The starting design is a nanobody (VHH) that lies across a helix of an archaeal GyrI-like domain-containing protein, reaching into the loops and strands beside it. Nothing here is measured; every structure and every effect on binding is a prediction.

Target: METKMMLDEIELMYVSVQGISNAPRAFDKLESKLPSLKGRKFYGYFNPDTDEYRACVATAAEDPRPETIGLQQWTIPKGPYAYEKIEDWNSKKHLIAPTFERMIKENTSVIDWSRPILEFYKSMTELRLLVPVKA

Starting nanobody: QVQLVESGGGLVQPRGSLRLSCAASGFTHKPLIYSWYRQAPGKEREMVSTIFSIADYPNYSDSVKGRFTISRDNAKNTVYLHMNSLKPEDTAVYYCNAISRGRYPWGQGTQVTVSS

Predicted starting complex, target first:
Amino acid sequence: METKMMLDEIELMYVSVQGISNAPRAFDKLESKLPSLKGRKFYGYFNPDTDEYRACVATAAEDPRPETIGLQQWTIPKGPYAYEKIEDWNSKKHLIAPTFERMIKENTSVIDWSRPILEFYKSMTELRLLVPVKA
Amino acid sequence: QVQLVESGGGLVQPRGSLRLSCAASGFTHKPLIYSWYRQAPGKEREMVSTIFSIADYPNYSDSVKGRFTISRDNAKNTVYLHMNSLKPEDTAVYYCNAISRGRYPWGQGTQVTVSS
Repeated sequence: METKMMLDEIELMYVSVQGISNAPRAFDKLESKLPSLKGRKFYGYFNPDTDEYRACVATAAEDPRPETIGLQQWTIPKGPYAYEKIEDWNSKKHLIAPTFERMIKENTSVIDWSRPILEFYKSMTELRLLVPVKA
Repeated sequence: QVQLVESGGGLVQPRGSLRLSCAASGFTHKPLIYSWYRQAPGKEREMVSTIFSIADYPNYSDSVKGRFTISRDNAKNTVYLHMNSLKPEDTAVYYCNAISRGRYPWGQGTQVTVSS
């Protein structure tokens, strides 16, 4: 079931890798830079034009500047998203592709391609698949 | 002009193997998602396999899980379907579909026939 949400501007720190097969290593490296994973919000982003995968974490007030811990910075503008949840996502990653396929096809006329399609790992048990839509 | 061209179909004996290819061309933005669908005579087109940004976790329909493998090569703009342990019920025209920025083309299809 698809719902919509408005996301505020997101400040992210990230590790970039070439090739989608390297996404797990990117998250491992990103997580190694953090003193705790508790309560942290993670995002995944893939750009097929550049073959880049970004493993991202939303910044918190206590974080050091990204450059001092070897991370890159990325700001995603605020805007509305269509989203769907995947509960207990670690055992269900095979559902990500077909769910995005359906969401994109169902929202064809309203997708805002100027903003990213995101995997939002909200918690250890909840993943939200985000497709940007026009206001 | 965006185009998808499937190849690699043919006649094969049961328990045989085939590799299908889908070559993508003319895309301004490379596809985010590739899917394989198939349609047997008199049946509705059905999803076989889908692959996205997490290539290590492609999706498979229950009927092909464990026998078929999807992969993609972004440098070659090509997606593959490796089909093993083929059965007569796998006989169908296999179609490649892609989702790129605003464009969702289908290929013309390639026939796979598994003899009885």

Residues are numbered sequentially along each chain, not by an antibody scheme. The binder's CDR1 meets target P48 and D49 and, along with CDR2 and CDR3, the helix from K93 to K105. CDR2 also reaches target I20, F46 and E119, and CDR3 reaches T108 and W113. This design is the first baseline.

## I33→W + Y57→R

Binder I33, in CDR1, rests on target F100 and E101, while Y57, in CDR2, packs against and hydrogen-bonds to target K93. Is I33→W + Y57→R predicted to outperform the baseline?

No, it falls far short, with no reliable pose. Tryptophan may crowd the helix and arginine may repel target K93, but the two effects cannot be separated.

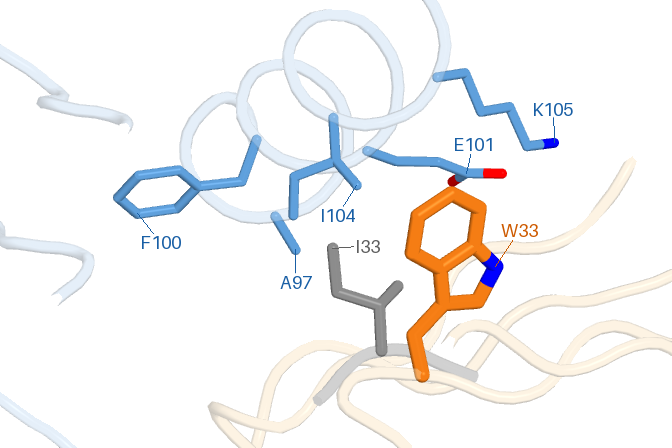
I33→W near target F100, E101 and I104, with the old side chain gray, the new one orange and target residues blue. Each close-up shows one of several predicted models, with close polar atoms joined by dashes; the discussion ignores those that don't recur across predictions.

## I54→Y

Binder I54, in CDR2, touches target E119. Is I54→Y likely to gain or lose affinity?

It is predicted to lose. The tyrosine lies against target F46 and P48 and bonds to the P48 backbone, but binder S53 leaves target F46, and hydrogen bonds to target K93 and D51 disappear. In this setting, the ring may unsettle its neighbours.

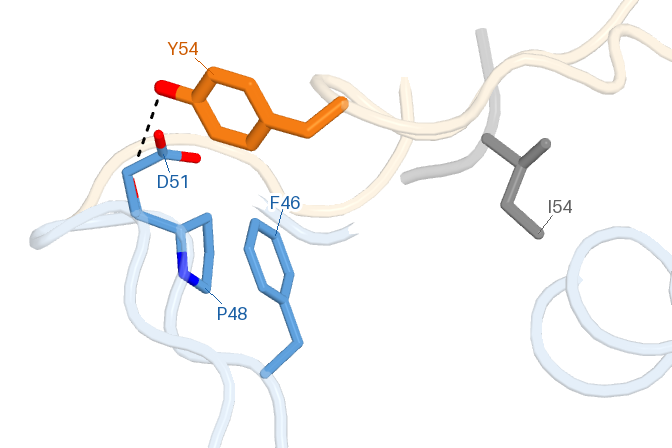
I54→Y near target F46, P48 and D51, with the baseline binder laid onto the new pose.

## Y57→F + N97→D

Binder Y57 hydrogen-bonds to target K93, and N97, in CDR3, to target K105. Would you expect Y57→F + N97→D to help the binder engage?

No, it should hinder engagement severely, and no convincing pose emerges. Aspartate beside lysine looks attractive, but burying a charge can be costly. Either substitution could be responsible.

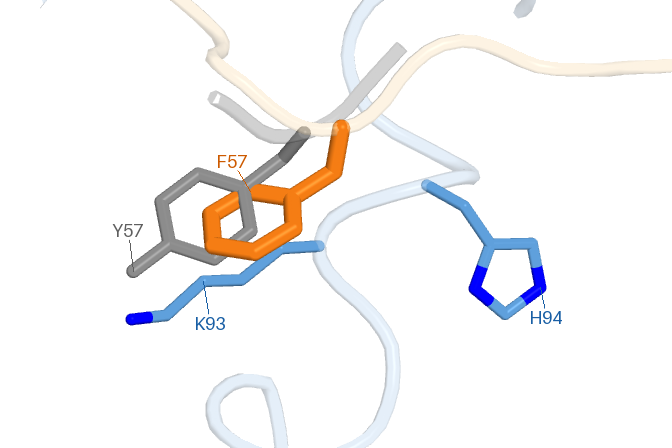
Y57→F near target K93 and H94.

## D56→L

Binder D56, in CDR2, only grazes target S21 and P24. What does D56→L do to binding?

Predicted binding weakens. Leucine does settle against both residues, so the contacts leave the loss unexplained.

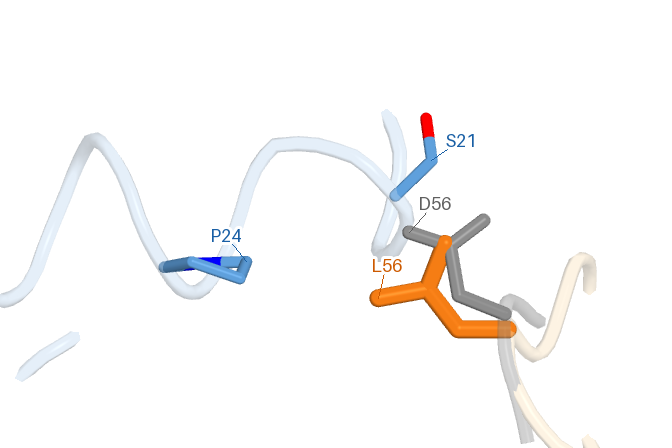
D56→L near target S21 and P24.

## R101→Y + Y104→R

In CDR3, binder R101 leans on target W113, and Y104 covers target I104, K105 and T108, hydrogen-bonding to the last. Is it true that R101→Y + Y104→R binds about as well as the baseline?

No, it is predicted to bind far worse and has no dependable pose. Ring and charge trade places, perhaps setting arginine against target K105, though neither change is isolated.

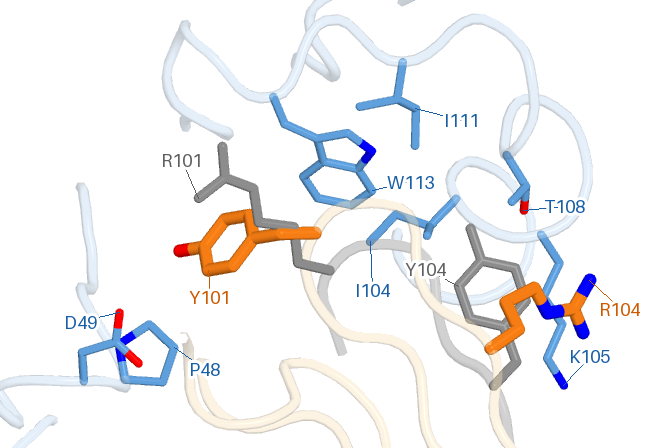
R101→Y + Y104→R near target I104, K105, T108 and W113.

## R101→G

Binder R101's partner is the indole ring of target W113. Is R101→G tolerated without loss of affinity?

No, the predicted loss is large, and the binder cannot be placed with confidence. Glycine offers the ring no side chain and may also loosen CDR3.

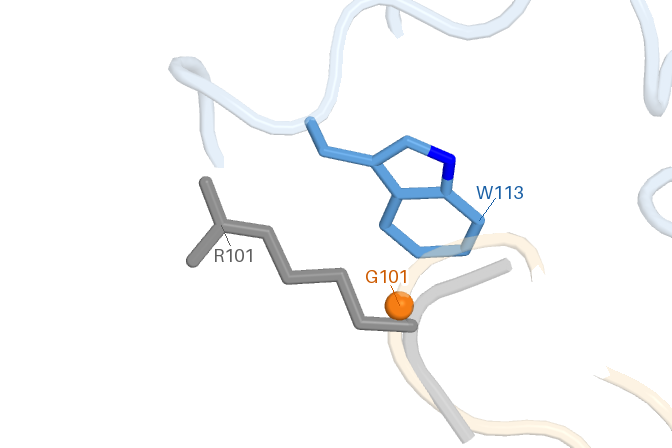
R101→G near target W113.

## Y57→S

Binder Y57 gives target K93 both a ring and a hydroxyl. Does Y57→S beat the baseline?

No, it is predicted to do far worse. Serine merely brushes target E101, and the pose shifts, with binder I33 sliding from target F100 toward I104 and K105. The ring probably helps hold the binder in register along the helix.

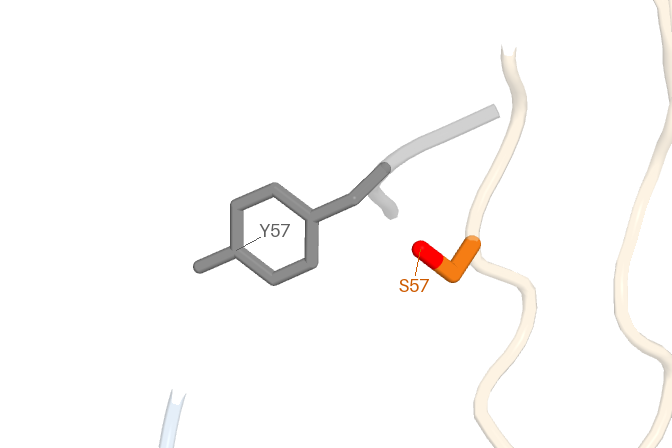
Y57→S, with the baseline binder laid onto the new pose.

## Y57→Q

Glutamine is longer than serine and could also hydrogen-bond to target K93, as binder Y57 does. Should Y57→Q raise or lower affinity?

Predicted affinity falls. Glutamine finds no lasting partner, the pose moves again, and binder S35 and Y37 lose their bonds to target E101. Polarity alone apparently cannot replace the ring.

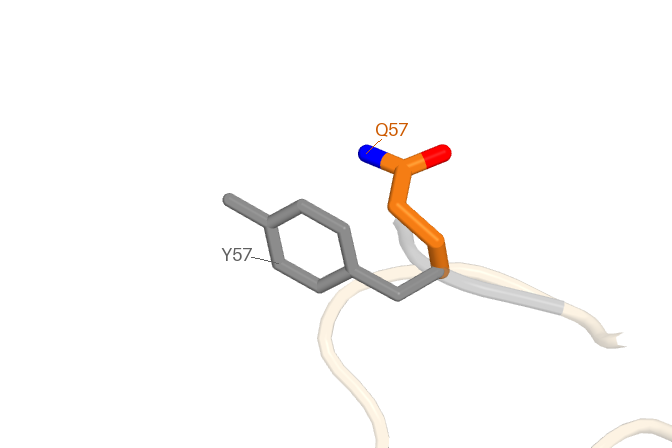
Y57→Q, with the baseline binder laid onto the new pose.

## Y104→D

Binder Y104 spans target I104, K105 and T108. Would you expect Y104→D to aid engagement?

No, it should hinder it greatly. Aspartate scarcely reaches target T108 and forms no bond with K105. This patch seems to need broad coverage more than an opposite charge.

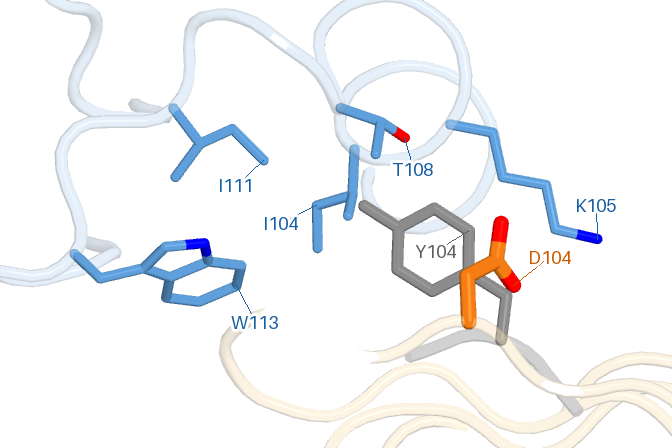
Y104→D near target I104, K105 and T108.

## K30→E

Binder K30, in CDR1, lies against target P48 and D49, with a backbone hydrogen bond to D49. What follows from K30→E?

Modelled binding becomes much weaker, and no trustworthy pose remains. The backbone bond is possible in principle, so repulsion from target D49 is the likelier cause.

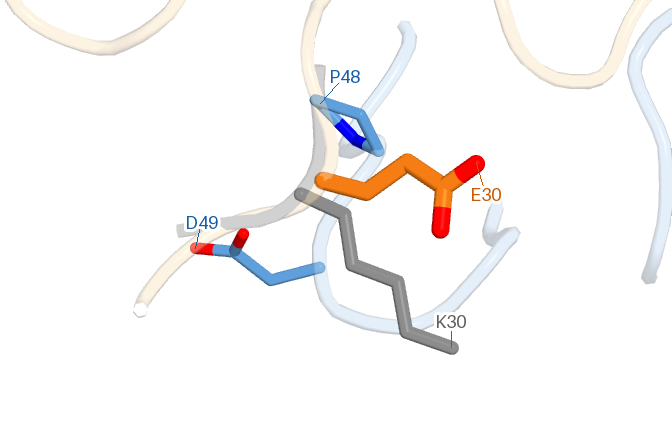
K30→E near target P48 and D49.

## R101→K

Binder R101 rests on target W113, and lysine would keep its charge. True or false: R101→K and the baseline bind about equally?

False; the variant is predicted to bind better and becomes the baseline. Lysine still meets target W113, binder Y104 now packs against and bonds to it too, and binder Y37 gains a bond to target K105. Bonds to target K93 and D51 are lost, as is binder Y104's contact with target K105. The slimmer side chain may let CDR3 settle around the indole.

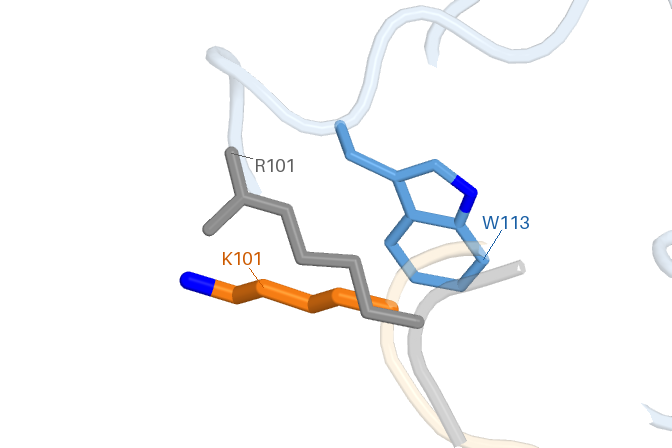
R101→K near target W113.

## Y57→L + Y104→W

Binder Y57 still packs against target K93, while Y104 touches target T108 and bonds to W113. Can Y57→L + Y104→W be made without losing affinity?

No, predicted affinity drops sharply. Leucine meets target P98 instead of K93, and tryptophan meets target T108 and S109, abandoning W113. Binder Y37's bond to target K105 also goes. Either displaced side chain could be to blame.

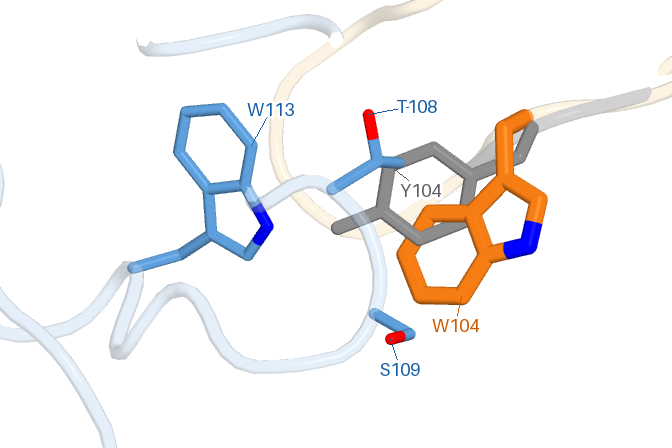
Y104→W near target T108, S109 and W113, with the baseline binder laid onto the new pose.

## Y57→F + Y104→F

Binder Y57 lies on target K93, and Y104 uses its hydroxyl near target W113. Does Y57→F + Y104→F, which removes both hydroxyls, outperform the baseline?

No, it is predicted to underperform. Binder F57 keeps target K93, but F104 lies on target I104 and T108 without reaching W113, and binder Y37 loses target K105. The missing bond to W113 is a plausible cause, though the pair leaves it unproven.

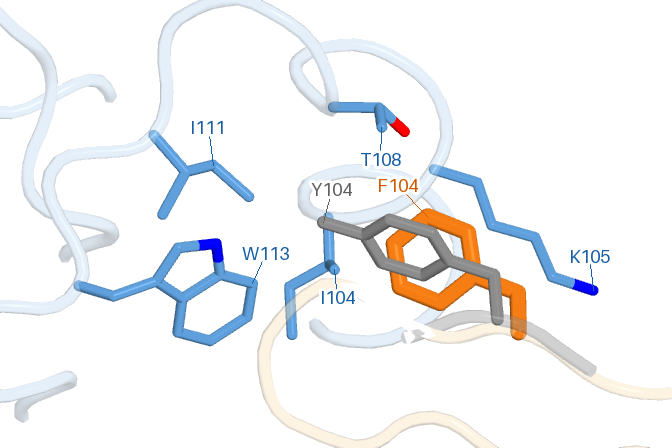
Y104→F near target I104, T108 and W113.

## L32→I

Binder L32, in CDR1, touches target P48. Is L32→I likely to gain or lose affinity?

Likely neither; predicted affinity holds, and the baseline keeps leucine. Isoleucine makes the same contact, suggesting that either branched shape suits the proline.

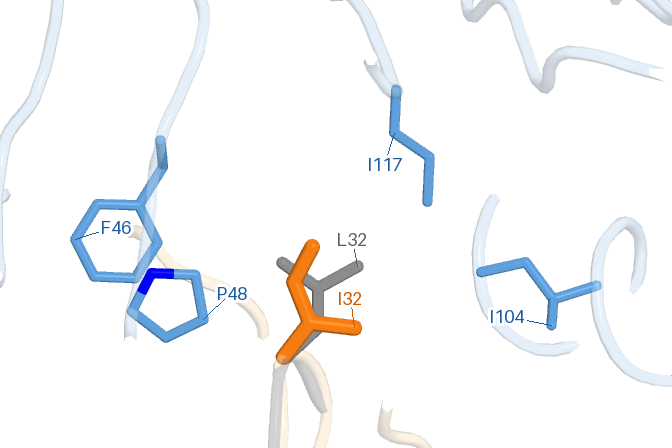
L32→I near target F46, P48 and I117.

## F52→M + G102→Y

Binder F52, in CDR2, sits against target I20, A97 and F100, while G102, in CDR3, hardly touches target W113. Would you expect F52→M + G102→Y to help?

Yes, it should help, and both substitutions enter the baseline. Methionine retains target A97 and F100, and the tyrosine packs against target W113. A flexible fit at the helix and extra cover for the indole are both plausible, but this variant cannot divide the credit.

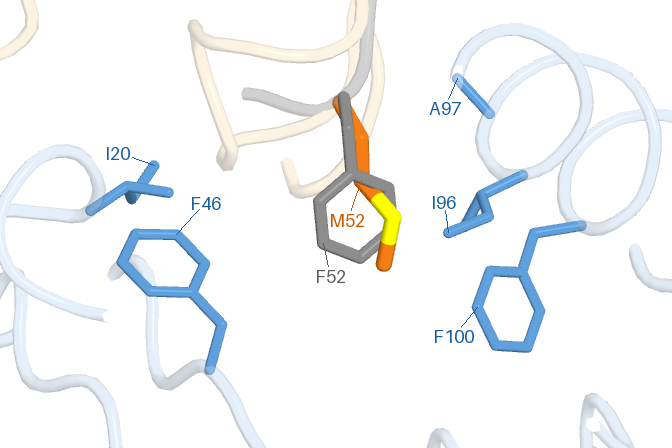
F52→M near target I20, A97 and F100.

## M52→F

Binder M52 rests on target A97 and F100. What is the consequence of M52→F, with binder Y102 left in place?

Predicted binding weakens, so methionine stays and does contribute in this background. Phenylalanine touches the same two residues, so the contacts offer no explanation; a flexible chain may simply fit better.

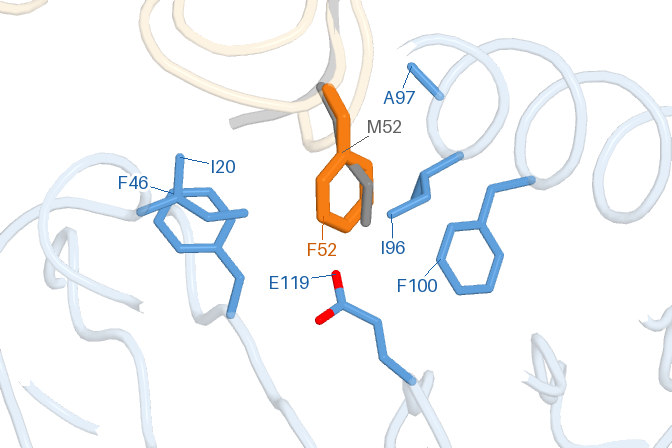
M52→F near target I96, A97 and F100.

## I54→Y

In the present baseline, binder I54 only skims target I20. Is it true that I54→Y leaves binding about the same?

No, the variant is predicted to bind better and is kept. The tyrosine nestles among target I20, F46, Y53 and E119, hydrogen-bonding to E119. Earlier, this substitution pointed toward target P48 and fared worse. The intervening changes, perhaps nearby binder M52, seem to open a better position for the ring.

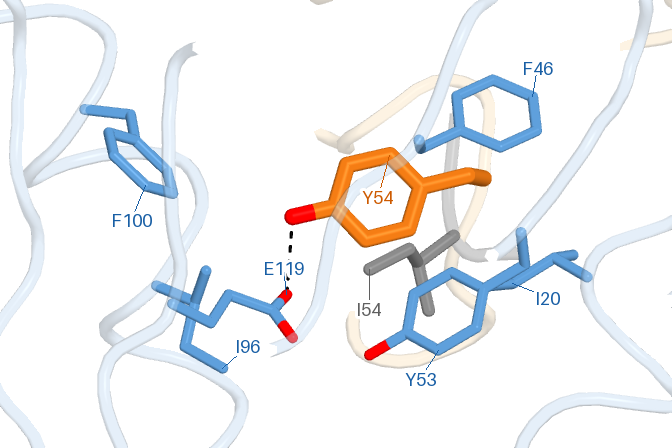
I54→Y near target I20, F46, Y53 and E119.

## What this target wants

The best design carries F52→M + I54→Y + R101→K + G102→Y. It is predicted to bind far better than the start, with a confidently modelled interface.

Final nanobody: QVQLVESGGGLVQPRGSLRLSCAASGFTHKPLIYSWYRQAPGKEREMVSTIMSYADYPNYSDSVKGRFTISRDNAKNTVYLHMNSLKPEDTAVYYCNAISKYRYPWGQGTQVTVSS

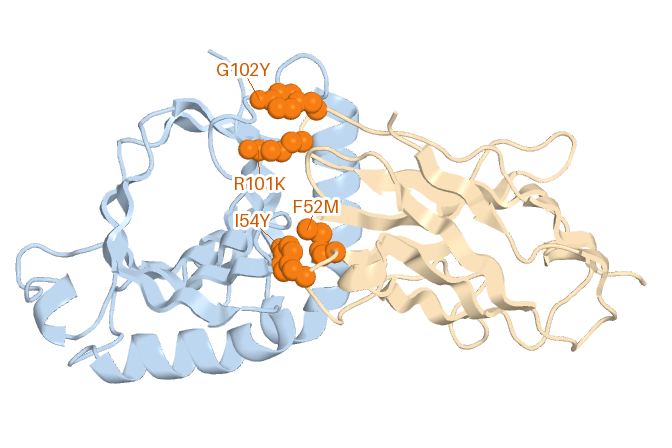
The final complex, with the target pale blue, the binder pale orange and the changed side chains as orange spheres.

Along the target helix, the predictions favor a ring at binder 57 against K93, flexible methionine at binder 52 against I96, A97 and F100, and an intact polar network, with binder S35, Y37 and N97 bonding to target E101 and K105. Binder I33 and I99 add nonpolar packing. With the other substitutions in place, tyrosine at binder 54 suits the site formed by target I20, F46, Y53 and E119.

Around target W113, they favor lysine at binder 101 and tyrosine at 104, accompanied by a tyrosine at 102 whose own contribution is untested. Beside target P48 and D49, they favor keeping binder K30, with leucine or isoleucine at 32.

The predictions argue against acids at binder 30 and 104, glycine at 101, serine or glutamine at 57, and leucine at 56. They also show that added contacts need not help, and that a substitution's value can depend on the rest of the binder.